The chemical problem at this site is a greasy surface interrupted by features that grease cannot satisfy. The target is carbon monoxide dehydrogenase, an enzyme that oxidises carbon monoxide, and the chain used here may be one domain of it. Its exposed leucines, valines, alanine and proline call for close-fitting nonpolar side chains. But loop backbone lies open among them, wanting hydrogen bonds, and an arginine brings positive charge to one edge. The binder is a 67-residue minibinder that meets this surface mainly with its first and third helices.

Structures and outcomes here are all computed: a prediction model's view of the interface decides whether a variant ranks higher or lower, and nothing is measured in a lab.

Target sequence: MAAGDYFRPDGAKKTHGEALSGMDFGGRYLFGARRGDVWGALNDTDILRAVIPGCEYIAWTGPHTLDLSIRVHLGLVRPVFAGDLTLSNVRPAESYTLAGRGRGGVLGLAQGAADITLADAEGGTLLVFAAAGKADGGVMRLGRALIGRSAQRVIDGFFESIGREMGAGVTALSPPEPSADFDQTFKN

Starting binder sequence: GLQGVAEKMLARMVRALDENDDHESFVAAFEKTRDEAMAELRAQGGTEEEQKLLQKNYELMHRIFLN

Predicted complex (target, then binder):
């Protein structure tokens, strides 16, 4: 079983549908604001810079593209994770797909995508997001450490901070099915 | 210096994550990387305080990457 029976020689990735699920995330949040205001906040780079931990720079580079940089604190070293984001399938104040790539130097590469939807709901706007990503081992491990046992709290905190920056209350709605959805941080 | 050694240590630890596939081999590779980084620091004349800082940084990286 020597060479290449699962993999192409040129490094092109052989895919099996279920093997690509990687790290998956999701959440539901009720914002005490109208959809247009929530939409504006999600696309406000001043708000995003304030709420993304370690973000040193985020700016639009085109009508549907952003660049950003995040400083990761690993004690004596603080590498910069540089990335770009592309918005697609944009329906203003309703939904969009966010696709991203990141370069963390020695940490490696990452990429991911998220679907975000906004809908009217009792008390304001229901935001639902679903995201998936993959990364080189170092970035993946760093991401799992940040997401680990407290992954939902970190994600909740991000949306709660957006609410604070825009002046709206945010309620994280009940977590995904806890018996099936969490992979415990005790597993690698 | 201390910073440069720590950067090399990070790079080697990340490579170990790519080159190994079970917990025991990760730990062994990480410990080897720590020992190599400490030896490099000492060879550069690193002080006892700098060695303690490097060890502390290794422990942080270990928690991040293996927990």
């Amino acid at each position: 079983m020597a060479a290449g029976d699962y993999f192409r020689p040129d490094g092109a990735k052989k895919t099996h549908g279920e093997a690509l699920s990687g790290m998956d995330f999701g959440g539901r949040y009720l914002f005490g604001a109208r959809r247009g205001d929530v939409w504006g906040a999600l696309n406000d780079t001043d708000i995003l810079r304030a709420v993304i931990p370690g973000c040193e720079y985020i700016a639009w580079t085109g009508p549907h593209t952003l660049d950003l940089s995040i400083r990761v604190h690993l004690g004596l070293v603080r590498p910069v994770f540089a990335g770009d984001l592309t918005l697609s399938n944009v329906r203003p104040a309703e939904s969009y797909t966010l696709a991203g790539r990141g370069r963390g130097g020695v940490l490696g590469l990452a990429q991911g995508a998220a679907d975000i939807t906004l809908a009217d709901a009792e008390g304001g706007t229901l935001l639902v997001f679903a995201a998936a990503g993959k990364a080189d081992g170092g970035v993946m491990r760093l991401g799992r450490a940040l997401i680990g046992r407290s992954a939902q709290r970190v994600i909740d905190g991000f949306f709660e901070s957006i609410g604070r920056e825009m002046g709206a209350g945010v309620t994280a709605l009940s977590p995904p099915e806890p018996s099936a959805d969490f992979d415990q941080t005790f597993k690698n | 210096g201390l910073q440069g050694v720590a950067e090399k240590m990070l790079a080697r630890m990340v490579r170990a994550l790519d080159e190994n596939d079970d917990h025991e081999s990760f730990v062994a590779a990480f410990e080897k990387t720590r020992d190599e980084a400490m030896a490099e620091l000492r060879a550069q004349g690193g002080t006892e305080e700098e060695q303690k800082l490097l060890q502390k940084n290794y422990e942080l990286m270990h928690r991040i990457f293996l927990n």

On the target, L74, G75, L76, V77, P79 and V106 lie in loops, L107 in a strand, and G138, R141, L142 and A145 in helices. The starting design is the first running best.

## Q3W, L10W, D18N

All three replacements are in the binder's first helix. The Q3 side chain hydrogen-bonds to the target's L76 backbone, L10 covers L74, V77, V106 and L107, and D18 only grazes G137.

The variant shows a predicted loss, so the starting design stays. W3 now lies against L76 without the hydrogen bond, W10 trades V106 for P79, and N18 gains a hydrogen bond to the V106 backbone. Binder N57 also loses its hydrogen bond to the L76 backbone. Perhaps the bulky indoles disturb more contacts than they add.

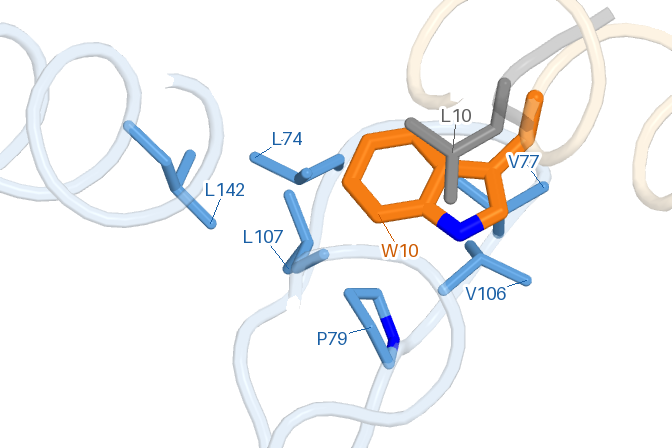
L10W in close-up, old side chain gray and new one orange, with target residues L74, V77, P79, V106, L107 and L142 in blue. Only one of the repeated predictions is pictured each time, with dashes for its possible hydrogen bonds; some don't hold up in repeat predictions, and the text doesn't count them.

## E7S, F26K, L60I

E7 on the first helix sits against the target's V77. F26, on the second helix, covers R141, and L60, on the third, covers L74.

Predicted affinity decreases, and the running best is unchanged. S7 and I60 make only slight contact, with V77 and G75 respectively, while K26 brings a positive charge near the positive R141. That repulsion is a likely contributor, though the three replacements cannot be separated.

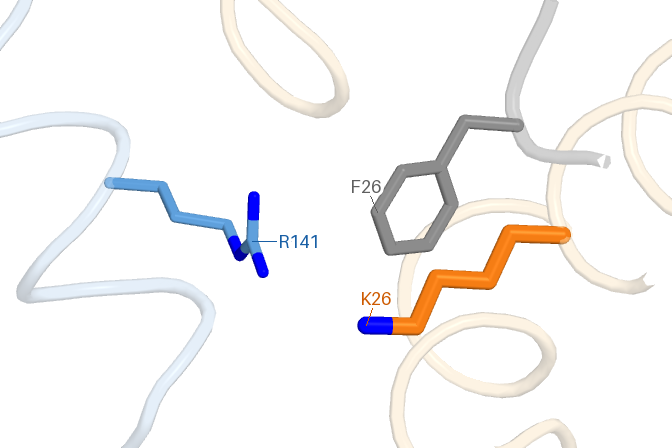
F26K in close-up beside the target's R141.

## Q3V, V14Y, L60Q

Q3 again supplies its side-chain hydrogen bond to the L76 backbone. V14, further along the first helix, rests on L107, and L60 rests on L74.

This one is a large predicted loss, and the running best carries on. The model does not settle on a trustworthy placement for the binder, so the new contacts cannot be read. Valine cannot replace glutamine's side-chain hydrogen bond, and glutamine is a polar substitute for a leucine facing a leucine; either may contribute.

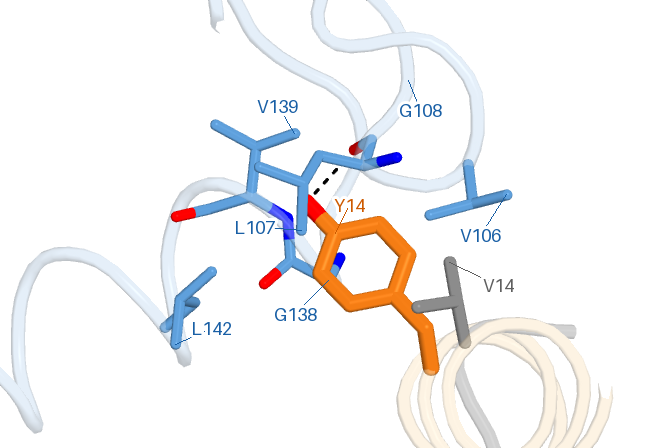
V14Y in close-up, with target residues V106, L107, G108, G138, V139 and L142.

## E7F, D18E, N67T

E7 touches V77, D18 skims G137, and N67, in the loop at the binder's end, has no lasting contact with the target.

The prediction hardly moves, so the running best is kept. F7 reaches both V77 and V106, but L10 gives up V77. E18 places its negative charge near the target's negative D136, and T67 is as idle as N67 was. The added aromatic contact may simply be offset by these costs.

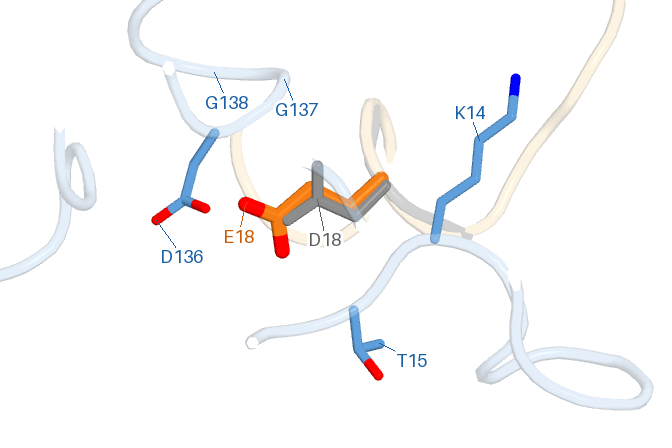
D18E in close-up, the old binder laid onto the new pose, near target residues K14, T15, D136, G137 and G138.

## L10F, M61L

L10 sits centrally on the first helix, over L74, V77, V106 and L107. M61, on the third helix, rests against V77.

Here there is a predicted gain, and this variant becomes the running best. F10 keeps all of leucine's contacts and adds P79, while L61 moves to L74; E7 loses its contact with V77. A flat, nonpolar ring plausibly suits this greasy patch, but the pair was tried together, so the credit is shared.

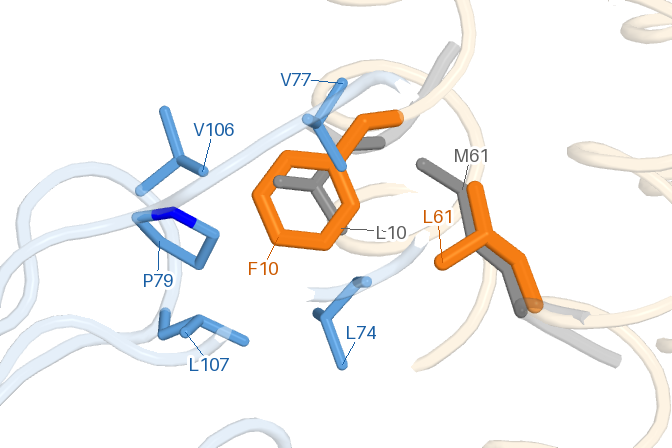
L10F and M61L in close-up, with target residues L74, V77, P79, V106 and L107.

## V14G, F65Y

In the running best, V14 covers V106 and L107. F65, near the end of the third helix, lies against L107, and its backbone hydrogen-bonds to R141.

Predicted affinity falls, and the running best holds. Y65 keeps both of the phenylalanine's interactions, whereas G14 merely brushes V106. The likeliest cause is the missing side chain at 14, which leaves two nonpolar target residues less covered.

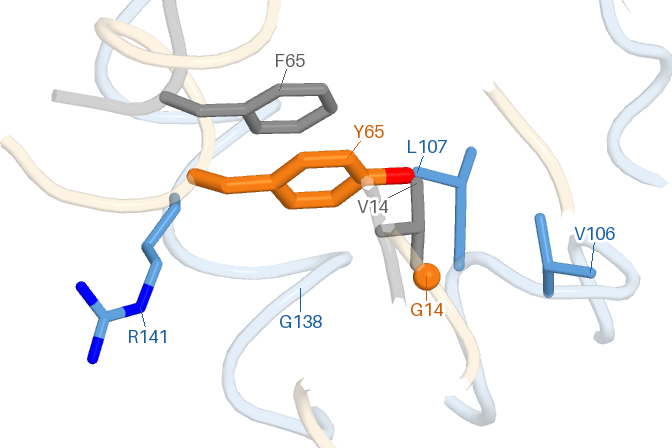
V14G and F65Y in close-up, with target residues V106, L107, G138 and R141.

## N57V, F65Y

N57, on the third helix, is the binder's polar anchor: its side chain hydrogen-bonds to the backbone of L74 and L76 while resting on G75 and L76. F65 is as before, against L107 with a backbone hydrogen bond to R141.

The predicted loss is large, so the running best remains. No reliable placement emerges, and contacts cannot be compared. Valine has no polar group to replace the asparagine's hydrogen bonds, a probable factor. F65Y also featured in the previous, milder loss, which hints that N57V matters more, without proving it.

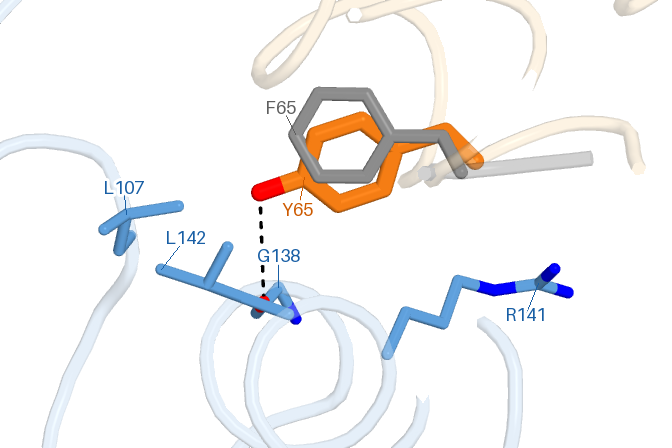
F65Y in close-up, with target residues L107, G138, R141 and L142.

## F26L, L61F

F26 now has only a marginal contact with R141, and L61 sits on L74.

The outcome is a predicted tie, and the running best is retained. L26 has no steady partner, and F61 swaps L74 for V77. Around them, E7 regains V77, I64 reaches L74 and F65 reaches R141, but Q3 loses its hydrogen bond to the L76 backbone. Nonpolar gains and a polar loss may roughly cancel.

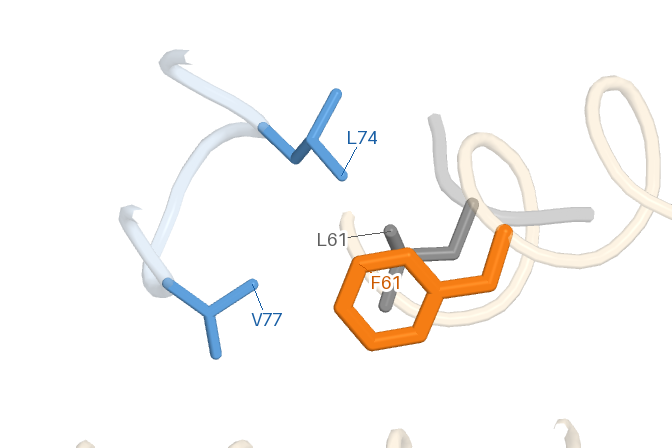
L61F in close-up, with target residues L74 and V77.

## F10Y, V14A, F65L

F10 spans L74, V77, P79, V106 and L107. V14 covers V106 and L107, and F65 pairs its L107 contact with the backbone hydrogen bond to R141.

A predicted loss follows, leaving the running best in place. Y10 lets go of L74, A14 still meets both its partners, and L65 keeps the hydrogen bond but not L107. Smaller side chains at 14 and 65 probably bury less nonpolar surface; the share due to each replacement is unknown.

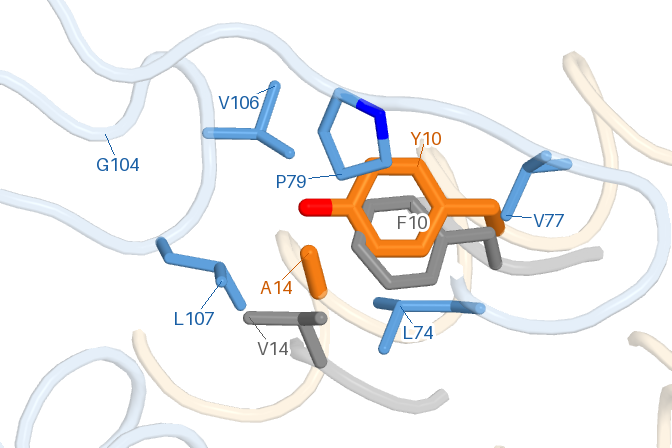
F10Y and V14A in close-up, with target residues L74, V77, P79, G104, V106 and L107.

## I64A, F65K

These neighbours are on the third helix. I64 fills in against L142 and A145, and F65 serves L107 and R141.

Predicted affinity drops sharply, and the running best stands. A64 only just meets A145, and K65 puts a positive charge close to R141. L17 picks up a backbone hydrogen bond to R141, which does not rescue the variant. Lost nonpolar bulk and like-charge repulsion both fit the result.

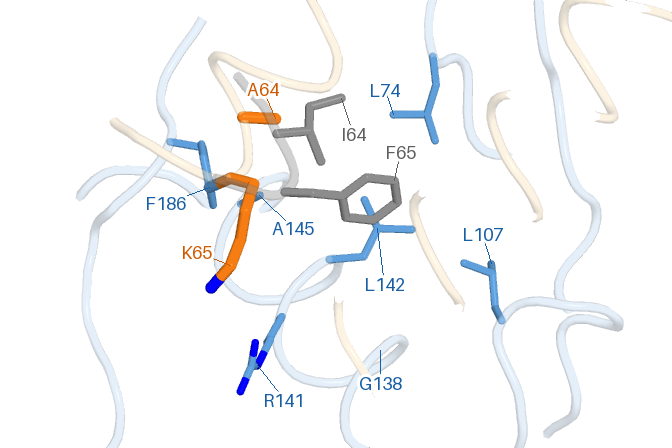
I64A and F65K in close-up, with target residues L74, L107, G138, R141, L142, A145 and F186.

## L2Q, L60F

L2, at the start of the first helix, rests on L76, and L60 rests on L74.

The model predicts a large loss, and the running best is not replaced. Yet Q2 and F60 touch the same target residues as before, and E7 regains V77. The one recorded loss is F65's backbone hydrogen bond to R141. Polar glutamine is a poorer match for L76, but the contacts do not fully explain so large a drop.

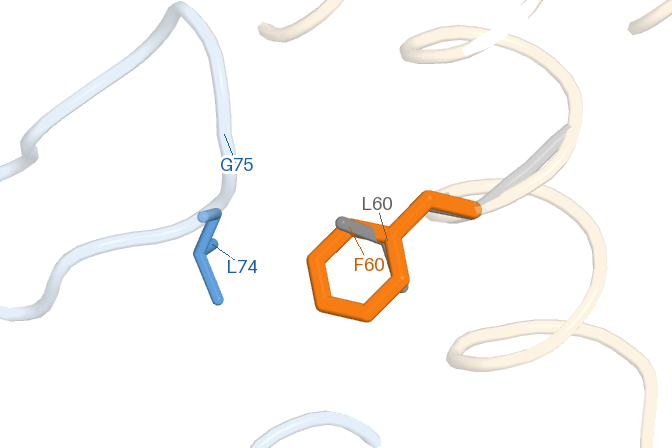
L60F in close-up, the old binder laid onto the new pose, with target residues L74 and G75.

## L2H, I64L

L2 covers L76; I64 covers L142 and A145.

This variant ranks lower in the prediction, so the running best persists. H2 still meets L76, and E7 again finds V77, but L64 keeps only A145. Losing L142 is a plausible reason, with the more polar histidine a possible second.

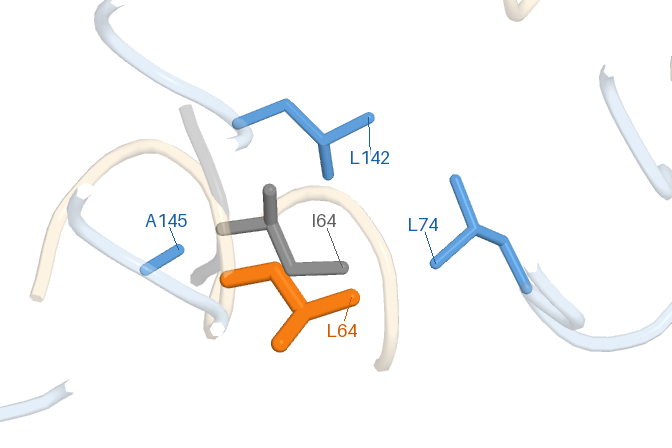
I64L in close-up, with target residues L74, L142 and A145.

## V14I, F26Q, I64V

V14 lies on V106 and L107, F26 grazes R141, and I64 bridges L142 and A145.

Predicted affinity increases, and this variant becomes the running best. I14 and V64 keep their predecessors' partners, Q26 still only grazes R141, and F65 additionally reaches L74 and L142. Isoleucine's extra nonpolar bulk at 14 may help, though no single replacement can claim the gain.

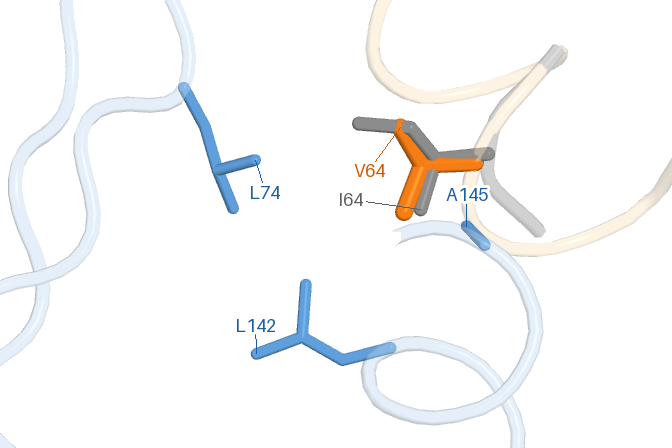
I64V in close-up, with target residues L74, L142 and A145.

## A6V, Q26Y, N57L

A6, on the first helix, touches L76. Q26 barely meets R141, and N57 holds the backbone of L74 and L76.

The result is a large predicted loss, and the running best is kept. V6 stays on L76, and Y26 gains both a hydrogen bond and close contact with R141. L57, however, touches only V77, and F65 loses L74. The lost asparagine hydrogen bonds are the likeliest cost, one that the new tyrosine contacts do not repay.

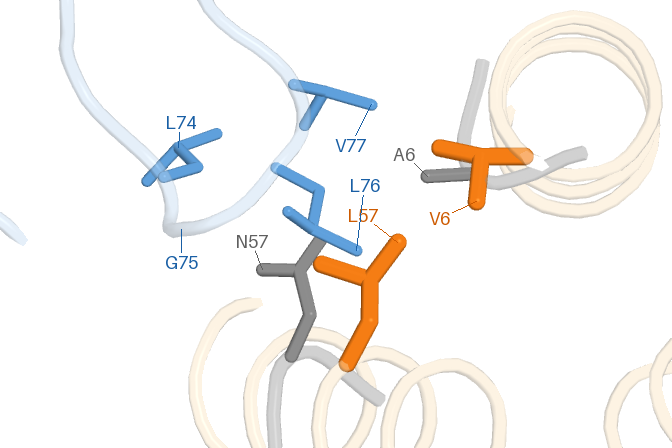
A6V and N57L in close-up, with target residues L74, G75, L76 and V77.

## Q3F, N57M, L61V

Q3 and N57 both use their side chains to hydrogen-bond to loop backbone, Q3 at L76 and N57 at L74 and L76. L61 covers L74.

Again the predicted loss is large, and the running best does not change. F3 lies on L76 and M57 on L76 and V77, but neither makes a hydrogen bond, and V61 finds no steady partner. Nonpolar contact seems a poor exchange for the polar bonds here.

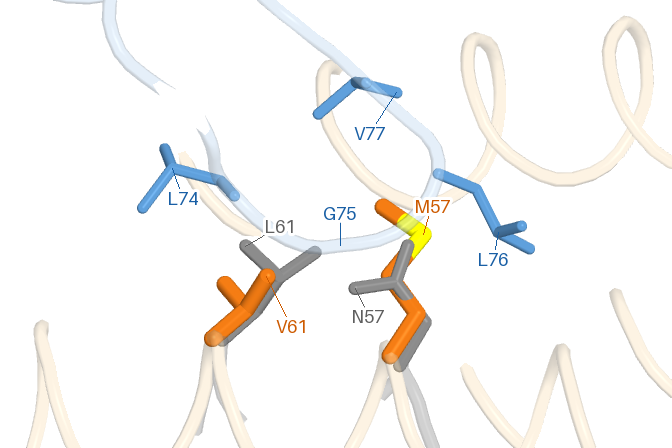
N57M and L61V in close-up, with target residues L74, G75, L76 and V77.

## L60R, L61H

L60 and L61 sit side by side on the third helix, both against L74.

The model predicts a loss, and the running best is unchanged. R60 touches L74 and G75, while H61 hydrogen-bonds to the L74 backbone and meets V77. In turn, N57 loses its own hydrogen bond to L74 and its contact with G75. Charged and polar side chains probably suit this greasy spot less well than two leucines.

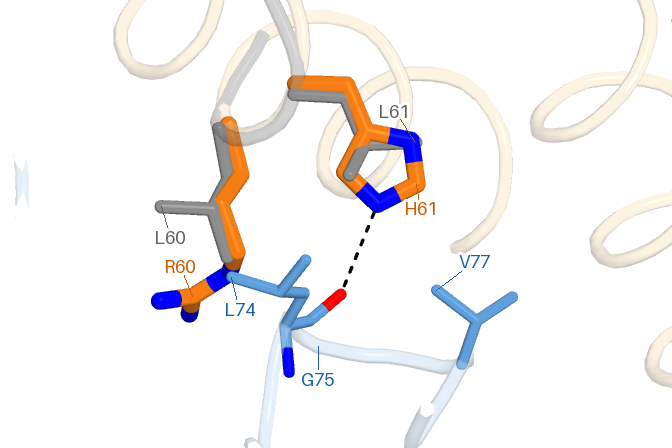
L60R and L61H in close-up, with target residues L74, G75 and V77.

## The final design

The overall best is the variant carrying V14I, F26Q and I64V on top of L10F and M61L. It has a large predicted gain over the starting design, with a confidently modelled interface.

Final binder sequence: GLQGVAEKMFARMIRALDENDDHESQVAAFEKTRDEAMAELRAQGGTEEEQKLLQKNYELLHRVFLN

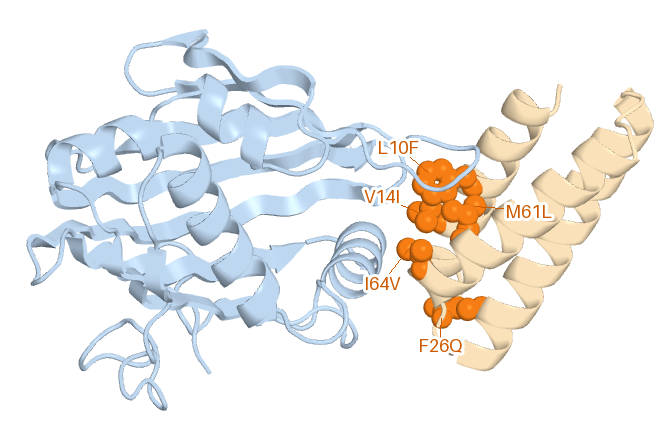
The whole final complex, target pale blue and binder pale orange, with the side chains that differ from the start as orange spheres.

## What this target wants from a binder

The predictions favor a nonpolar core on the first and third helices, with a few precise polar contacts. Most replacements were tested in groups, so these are leanings rather than isolated effects.

At 10, phenylalanine over L74, V77, P79, V106 and L107 looks best; variants with tryptophan or tyrosine there rank lower. At 14, a branched nonpolar side chain suits V106 and L107, with isoleucine in the best design and glycine, alanine and tyrosine all in losing variants. At 64, valine or isoleucine covers L142 and A145; alanine and leucine accompany losses. Position 65 favors phenylalanine, and lysine is a poor prospect beside R141.

Leucine is the safest choice at 60 and 61, although phenylalanine at 61 appears in a tie. Leucine at 2 and alanine at 6 also remain in the best design, both against L76.

The polar positions deserve equal care. Keep N57, whose side chain bonds to the backbone of L74 and L76: all three variants replacing it with a nonpolar residue lose heavily. Keep Q3 for its bond to the L76 backbone, since no replacement there accompanies a gain.

Position 26 is more forgiving, accepting glutamine or leucine, but lysine puts like charge near R141. Above all, avoid trading backbone hydrogen bonds for extra grease, shrinking the side chains that cover the nonpolar patch, or placing positive charge beside R141.